Substitutions in a minibinder against the copper chaperone PCu(A)C

The starting design was an 82-residue helical minibinder, modelled against strands and loops of the copper chaperone PCu(A)C from Sphingomonadaceae. All structures and outcomes described here came from computational prediction, and no affinity was measured.

Target sequence: MGVAAMALASCSPPKELSVDGAWVRLGAVTGRPAAAYFTVHGGPTPATLISATTDVAIRSEMHETMDKGGMSTMTPLAKVEIPANTDVAFAPGGRHVMLFDMNSGIKPADRVTLTFAFADGTRIINNATVVAAGTPVGK

Starting binder sequence: MSLRQRRENLLILKKDLPEFMKAKTKAELRPLIKKAMPGLSPKEEDIMVEVGWVFVQLAREYGMKYVIDLLDFFIDEADAEQ

The predicted pose of the binder on its target:
């Protein structure tokens, strides 16, 4: 049933709720907020992301950036809906998790743990790679 | 709006936020924006009034420190795009 059936059907396993691609960009100066970015992959049923936290920051908040004619504003998000079978990105220029008062010992290339909590009580834990302020997207 | 202009506008928003918070309406904010950012085109002025109003409202709800952190985040993002 298992391996042979998947090989013959060339099927992918059902997509489970997951998070990957996590990284953190530091603020330019100690004391400035950092930002976490990642992708949430929706599983077979809708989910609601209610927080993303880390033990190396005092506080975290989800935000959405909005462009207004080349300028940006942002709005806090209490929750982010994850439709079934849908990827929801937290990427520069869009949604992010702002990390306030990062531990000053965290340096580029360090890894930090992010904990993603969902409304149904599910918790997902990922390691995120820390990058320096000014690091472009995808580098 | 250029990256350089965007960064400059963010710095002015950060510096002058206390003054902008004197405005009780978007209409009252416009002359304050015009004074702080002379030389904006009419379209740019409209944009900065809208943006400034968002930050003023956030500062009223969450406090000045919160908005300063948001503005610093955007300044750092603008520098990352260069």
């Amino acid at each position: 049933m298992g391996v042979a059936a998947m090989a013959l059907a060339s099927c992918s396993p059902p997509k489970e709720l997951s998070v990957d691609g996590a990284w953190v960009r530091l603020g330019a100066v100690t004391g400035r907020p950092a930002a976490a970015y990642f992708t949430v992959h929706g599983g077979p049923t809708p989910a609601t992301l209610i927080s993303a936290t880390t033990d190396v920051a005092i506080r975290s908040e989800m935000h959405e950036t909005m462009d207004k004619g080349g300028m940006s504003t942002m709005t806090p998000l209490a929750k982010v809906e994850i439709p079934a079978n849908t990827d929801v990105a937290f990427a520069p220029g869009g949604r992010h998790v702002m990390l306030f008062d990062m531990n000053s010992g965290i340096k580029p290339a360090d890894r930090v743990t992010l904990t993603f909590a969902f409304a149904d009580g599910t918790r997902i834990i990922n390691n995120a790679t820390v990058v320096a302020a000014g690091t472009p997207v995808g580098k | 709006m250029s990256l350089r202009q965007r960064r400059e506008n963010l710095l002015i928003l950060k510096k002058d936020l206390p003054e902008f918070m004197k405005a009780k309406t978007k209409a009252e904010l416009r002359p304050l924006i015009k004074k702080a950012m002379p030389g904006l085109s009419p379209k740019e002025e409209d944009i900065m009034v809208e943006v400034g109003w968002v930050f003023v409202q956030l500062a009223r709800e969450y406090g000045m420190k919160y908005v300063i952190d948001l503005l610093d985040f955007f300044i750092d993002e603008a520098d990352a795009e260069q």

The binder's N-terminus, helix 1 and helix 3 gathered around target Met71, and helix 3 continued along the same strand past target Thr73. Helix 4 laid Phe73 against target Ala35, Met74, His96 and Met98, and Phe74 against target Thr65, Ser72, Thr73 and Met74. Polar contacts flanked these rings: binder Tyr66 hydrogen-bonded to target Glu61 and His63, binder Asp72 and Asp76 paired with target Arg32, and binder Glu77 paired with target Arg25. Each step made substitutions in the best binder so far, termed the template, and was compared with it.

1. The L58Q variant was predicted to bind the target more tightly than the template. Leu58, in binder helix 3, had only grazed target Met74 and Pro76, whereas glutamine hydrogen-bonded to the backbone of that methionine. An amide that satisfied an exposed backbone group was probably worth more than a marginal hydrophobic contact, even though binder Leu70 lost its packing on target Met98. L58Q was carried forward.

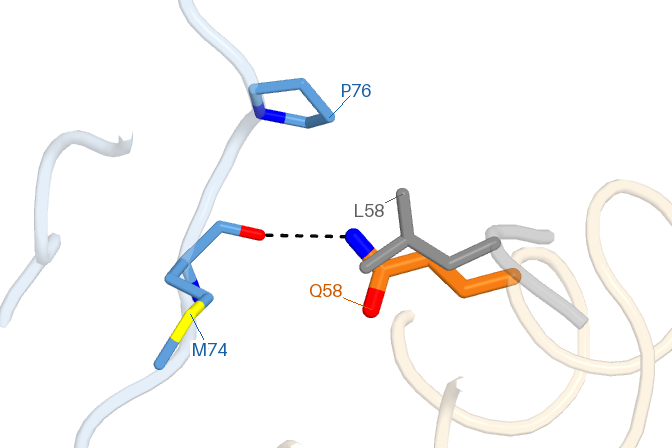
L58Q beside target Met74 and Pro76, with the old side chain in gray, the new one in orange and target residues in blue. In every panel, a dashed line is a polar contact in that particular model; the text counts only contacts that most of the models share.

2. The predicted grip of the M48Y+L70P variant loosened greatly. Binder Met48 (helix 3) had rested on target Met71 and binder Leu70 (helix 4) on target Met74, but the variant could not be placed reliably. Proline lacks the amide hydrogen that a helix needs and may have disrupted helix 4, although the bulkier tyrosine could also have contributed. The template was retained.

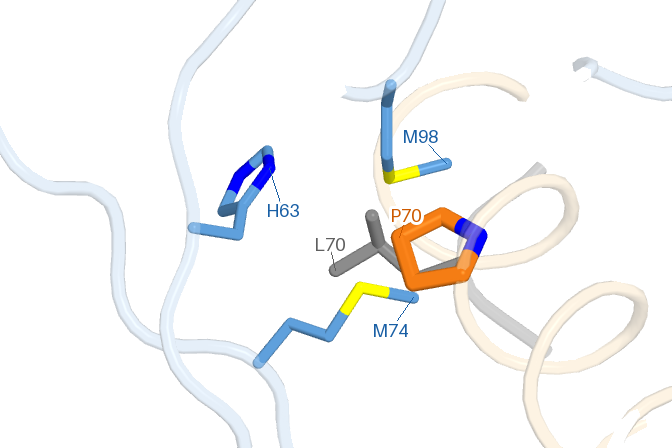
L70P with target His63, Met74 and Met98.

3. Against the target, the L13I variant performed worse than the template in the prediction. Leu13, in binder helix 1, had brushed target Met71, and isoleucine made no persistent contact. So small a loss hardly explained the result, and the poorer fit of a β-branched residue in a helix may have mattered. Leucine was kept.

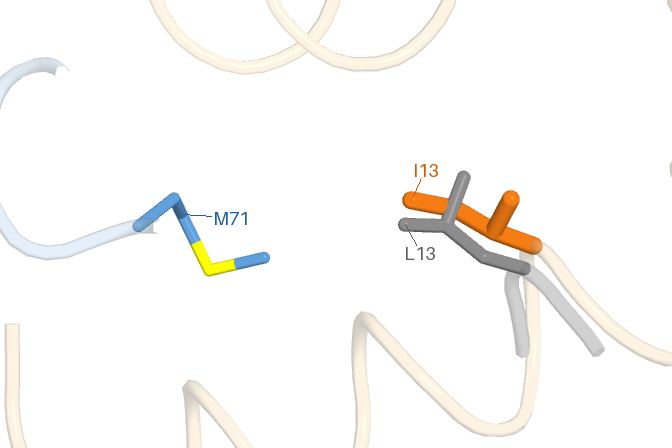
L13I near target Met71.

4. Carrying M1A+F74Y+D76R, the binder formed a far weaker predicted interaction than the template. No dependable binding arrangement emerged. Previously, its N-terminal Met1 had touched target Met71, while in helix 4 Phe74 had packed around target Thr65 and Met74, and Asp76 had bonded to target Arg32 and the Ala28 backbone. Charge repulsion from the new arginine or burial of the tyrosine hydroxyl could have been costly, but the effects were inseparable. None was kept.

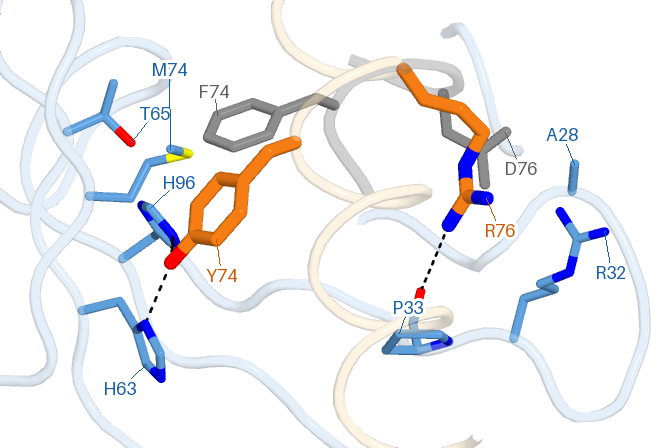
F74Y+D76R with target residues including Ala28, Arg32, Thr65 and Met74.

5. The I47M+A80T variant was predicted to bind less tightly than the template. In binder helix 3, Met47 stayed on target Met71 but lost Gly69. In helix 4, Thr80 added a hydrogen bond to the backbone of target Gly134 but gave up alanine's packing on target Arg25. The new bond apparently did not offset the costs, and the pair was discarded.

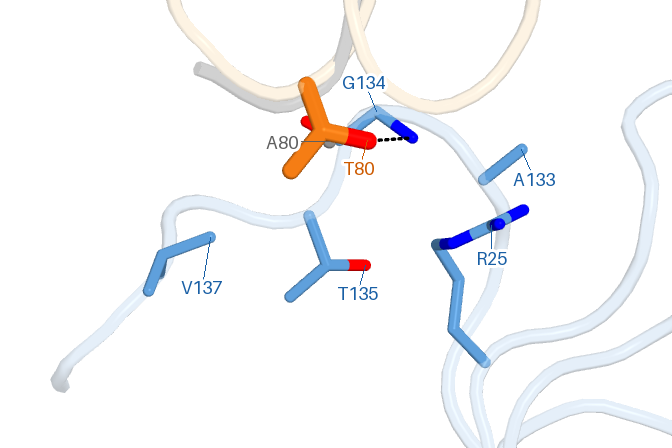
A80T with target Arg25, Ala133, Gly134, Thr135 and Val137.

6. The modelled grip of the V54A+E81S variant loosened. Val54, in binder helix 3, had packed against target Thr73, which alanine scarcely reached. Position 81 in helix 4 made no lasting contact in either form. Lost cover over the threonine was the likelier cause, despite a new contact between binder Arg6 and target Gly70, although serine might also have weakened its helix. The template stood.

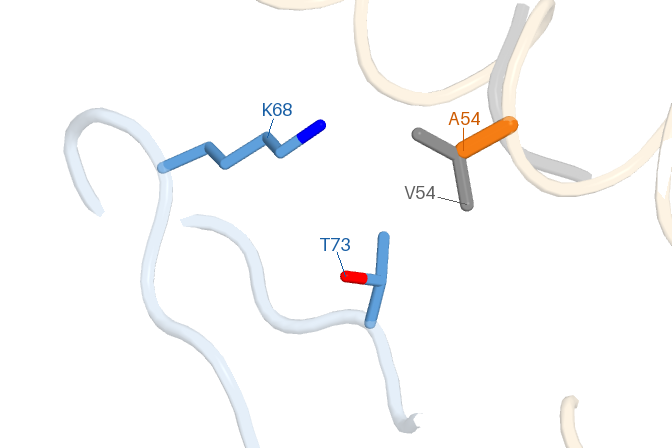
V54A beside target Lys68 and Thr73.

7. Against the target, the I47A+F73E variant was predicted to perform far worse than the template. In binder helix 4, Glu73 stayed on target Met74 and hydrogen-bonded to His96, but lost the ring's contacts with target Ala35 and Met98. In helix 3, Ala47 kept target Gly69 and lost Met71. Placing a carboxylate in a largely nonpolar site was probably expensive, although the smaller residue at 47 may have added to the loss. Both were rejected.

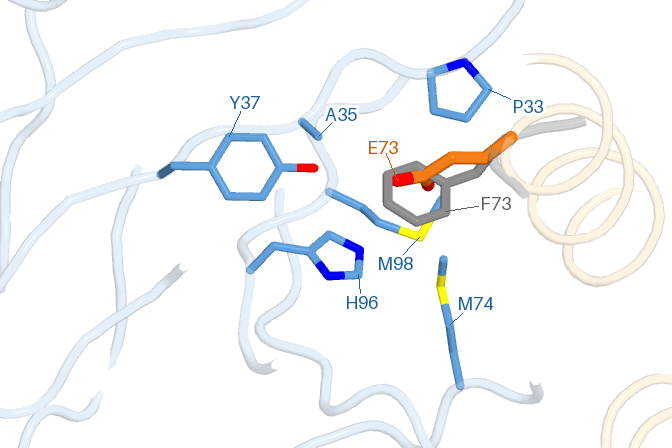
F73E among target Pro33, Ala35, Tyr37, Met74, His96 and Met98.

8. Carrying F73I+F74M, the binder formed a weaker computed interaction than the template. In helix 4, Ile73 reached target Pro33 but lost Ala35 and His96, and the binder's new Met74 lost target Thr65 and Thr73. Contacts elsewhere were both gained and lost. Hydrophobic character alone seemed unable to replace the pair of flat rings, and the phenylalanines stayed.

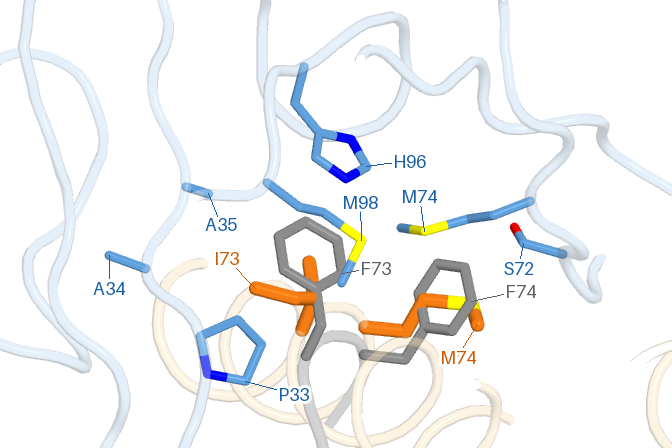
F73I+F74M with target residues including Pro33, Ala35, Ser72, Met74 and His96.

9. The V51I+Q58I+A80Y variant was expected to bind less tightly than the template. In binder helix 3, Ile51 kept valine's contacts with target Lys68, Met71 and Thr73, but Ile58 could not hydrogen-bond to the target Met74 backbone. In helix 4, Tyr80 traded target Gly134 for Thr135 and Val137. Loss of the glutamine bond was a plausible cause, in keeping with step 1. The set was dropped.

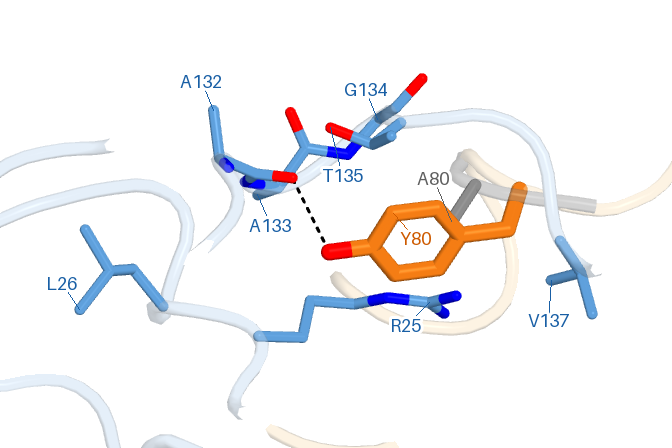
A80Y with target residues including Arg25, Gly134, Thr135 and Val137.

10. The predicted grip of the L70F variant loosened. Leu70, in binder helix 4, had packed on target Met74, and phenylalanine reached target His63 and Met98 as well. The wider contact did not explain the decline, though the ring may have crowded its neighbours. Leucine remained.

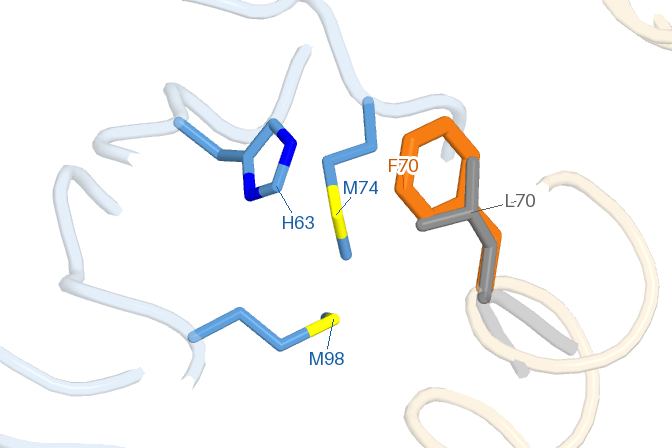
L70F against target His63, Met74 and Met98.

11. Against the target, the F73W variant performed worse than the template in the model. Tryptophan at this helix 4 position met the same target residues as phenylalanine: Ala35, Met74, His96 and Met98. The larger indole thus found no new partner, suggesting that the site was already well filled. Phenylalanine was retained.

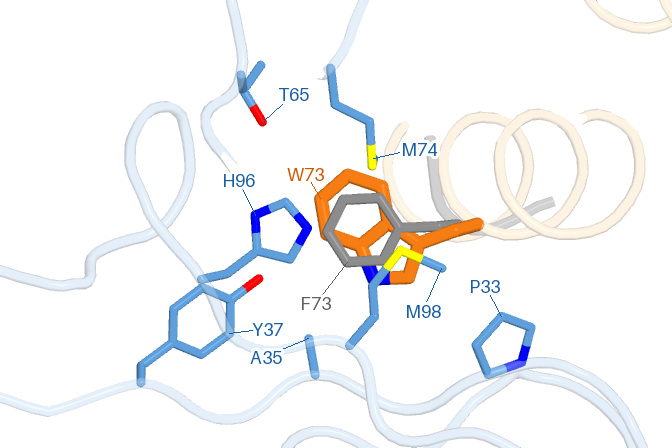
F73W with target residues including Ala35, Met74, His96 and Met98.

12. Carrying P31A+F55Y, the binder formed a stronger predicted interaction than the template. In helix 3, Tyr55 preserved the ring's packing on target Thr73 and added a hydrogen bond to the target Ser72 backbone. Binder Arg6 also gained contact with target Gly70. Position 31, in helix 2, had no steady partner on the target before or after. The hydroxyl offered the most direct explanation, although removing proline might have helped the fold. Both substitutions entered the template.

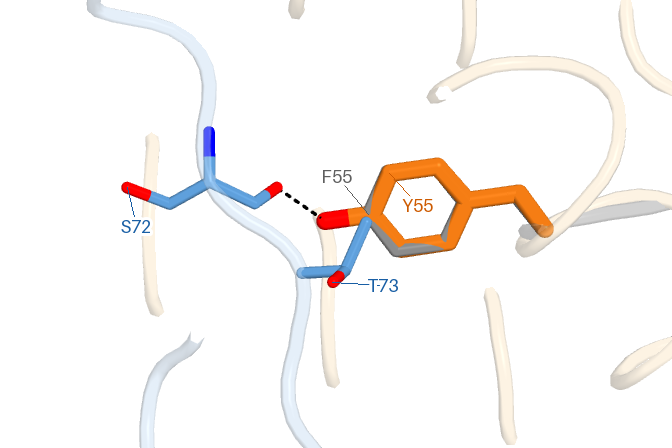
F55Y beside target Ser72 and Thr73.

13. The E77A variant was predicted to bind about as tightly as the template. In this template, Glu77 of binder helix 4 only skimmed target Arg25, Tyr37, Pro92 and Gly93, and alanine kept a faint contact with the arginine. The salt bridge seen in the starting design therefore seemed dispensable. The template kept glutamate.

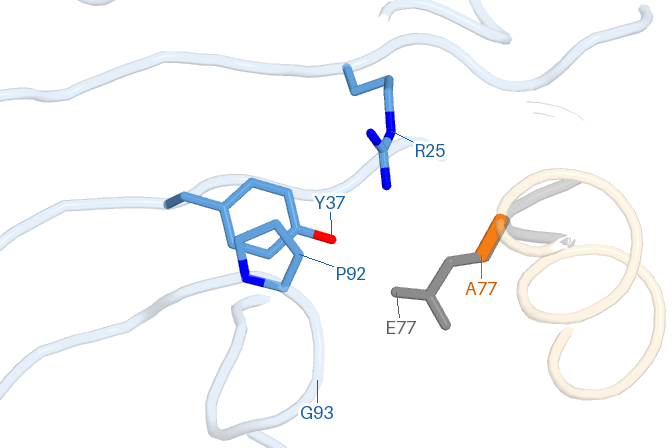
E77A near target Arg25, Tyr37, Pro92 and Gly93.

14. The computed grip of the L11E+Y62A+D72N variant tightened. Binder positions 11 (helix 1) and 62 (helix 3) had no stable target contact in either template or variant. In helix 4, Asn72 still lay against target Arg32 but without aspartate's salt bridge. Binder Tyr66 gained packing on target Glu61 and Phe100, while binder Arg6 lost a hydrogen bond to the target Gly70 backbone. Better seating of Tyr66 may have helped, but the contacts singled out no substitution. All three were carried forward.

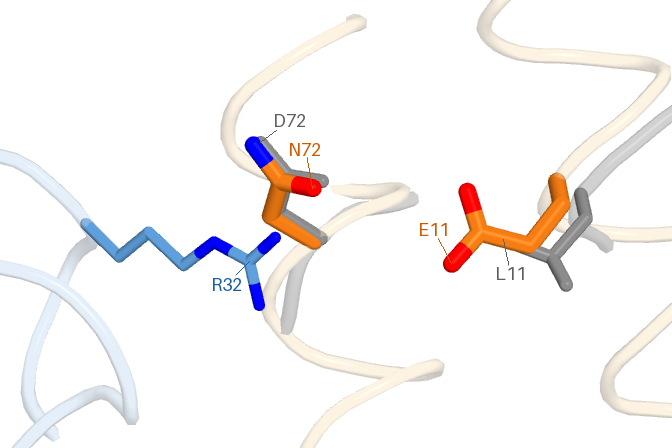
D72N and L11E with target Arg32.

15. Against the target, the V51T+F73Q variant was predicted to perform worse than the template. Binder Thr51 (helix 3) kept target Met71 but lost Thr73, and binder Gln73 (helix 4) kept target Met74 but lost Ala35, His96 and Met98. Both put polar groups where nonpolar packing had been, which probably accounted for the decline. Neither was adopted.

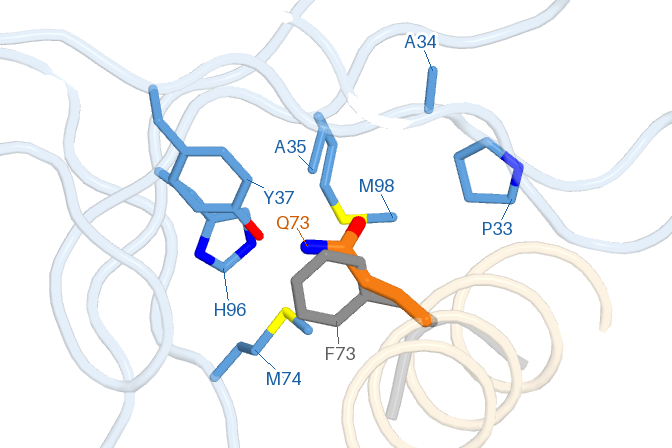
F73Q with target residues including Ala35, Met74, His96 and Met98.

16. Carrying R6Q+L70A+F74I, the binder formed a weaker modelled interaction than the template. In helix 1, Gln6 left target Gly70 and hydrogen-bonded to target Ser72. In helix 4, Ala70 still touched target Met74, but Ile74 fell short of target Thr65. Among other shifts, binder Tyr66 lost its hold on target Glu61 and Phe100. The losses along helix 4 appeared to outweigh the new bonds, and the template was unchanged.

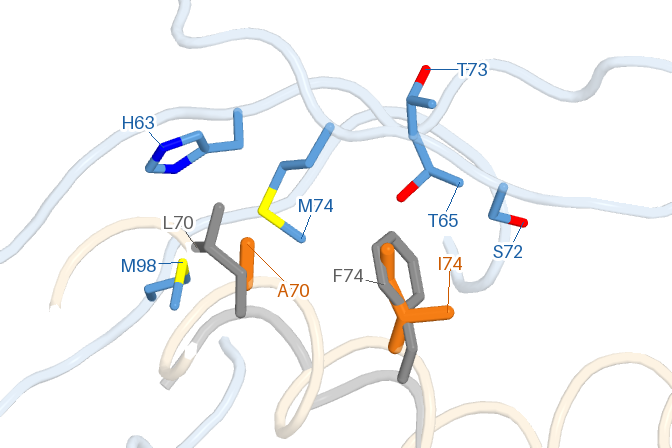
F74I and L70A with target His63, Thr65, Ser72, Thr73, Met74 and Met98.

17. The N72D+F74M+I75L variant was predicted to bind less tightly than the template. All three positions lay in binder helix 4. Asp72 restored the salt bridge to target Arg32, and position 75 remained without a regular target contact. Methionine at binder position 74 lost target Thr65 and Thr73, as in step 8, again suggesting a cost for removing the ring, although the return to aspartate could have contributed. The variant was set aside.

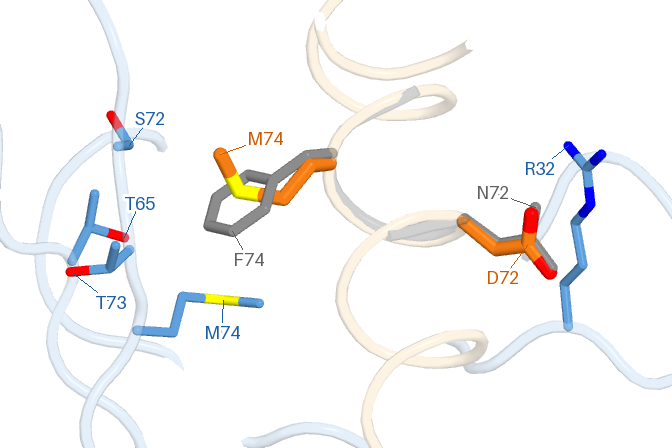
F74M and N72D with target Arg32, Thr65, Ser72, Thr73 and Met74.

18. The predicted grip of the L70I+F74H variant loosened. In binder helix 4, Ile70 touched target Met74 as leucine had, while His74 kept target Ser72 and Met74 but lost Thr65 and Thr73. The smaller, more polar ring probably covered this surface less well, though a cost from isoleucine was not excluded. Neither substitution was kept.

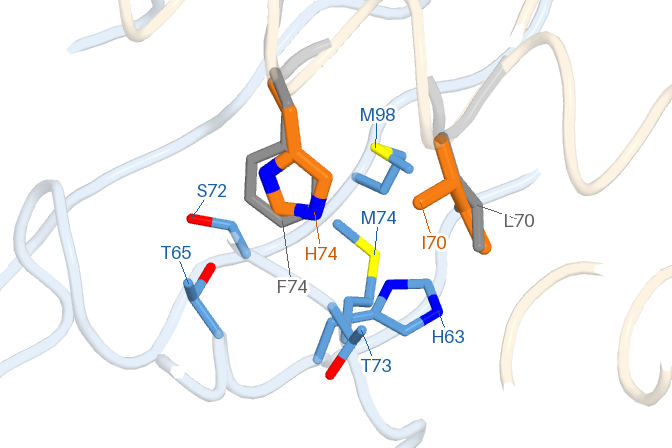
L70I+F74H with target His63, Thr65, Ser72, Thr73, Met74 and Met98.

The best design was the template from step 14, carrying L11E+P31A+F55Y+L58Q+Y62A+D72N. Its interface was modelled with confidence, and its predicted binding was far better than that of the starting design.

Final binder sequence: MSLRQRRENLEILKKDLPEFMKAKTKAELRALIKKAMPGLSPKEEDIMVEVGWVYVQQAREAGMKYVIDLLNFFIDEADAEQ

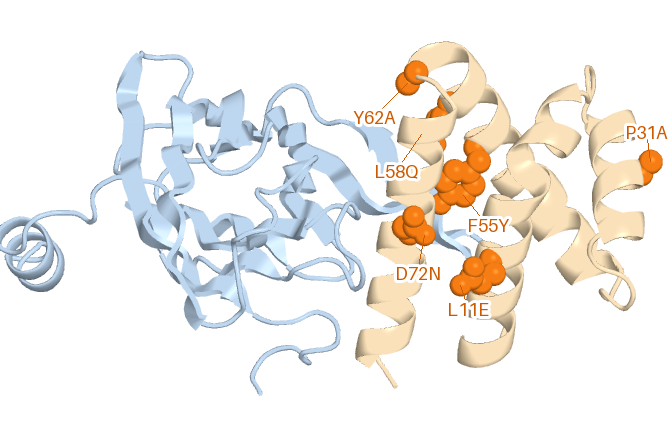
The final complex, with the target in pale blue, the binder in pale orange and side chains that differ from the start as orange spheres.

Overall, the predictions favored a binder that both covered the target strand from Met71 to Met74 and hydrogen-bonded to its backbone. Nonpolar binder residues, including Ile47, Met48, Val51 and Val54, supplied the cover, while Tyr55 and Gln58 supplied the bonds, with only the glutamine's benefit shown in isolation. On helix 4, the preferred residues were phenylalanine at 73, facing target Ala35, Met74, His96 and Met98, phenylalanine at 74, reaching target Thr65 and Thr73, and leucine at 70. The evidence for position 74 came entirely from combined substitutions. Around this core, the best design kept Tyr66 bonded to target Glu61 and His63, and Asp76 paired with target Arg32, whereas negative charge at binder positions 72 and 77 appeared unnecessary.

The predictions disfavored larger side chains at binder positions 70 and 73, and isoleucine at 13. They also went against combinations that made position 73 polar, replaced Phe74 or trimmed the nonpolar face of helix 3. The largest predicted losses came in variants with proline within helix 4, a carboxylate at position 73, or arginine at position 76 beside target Arg32.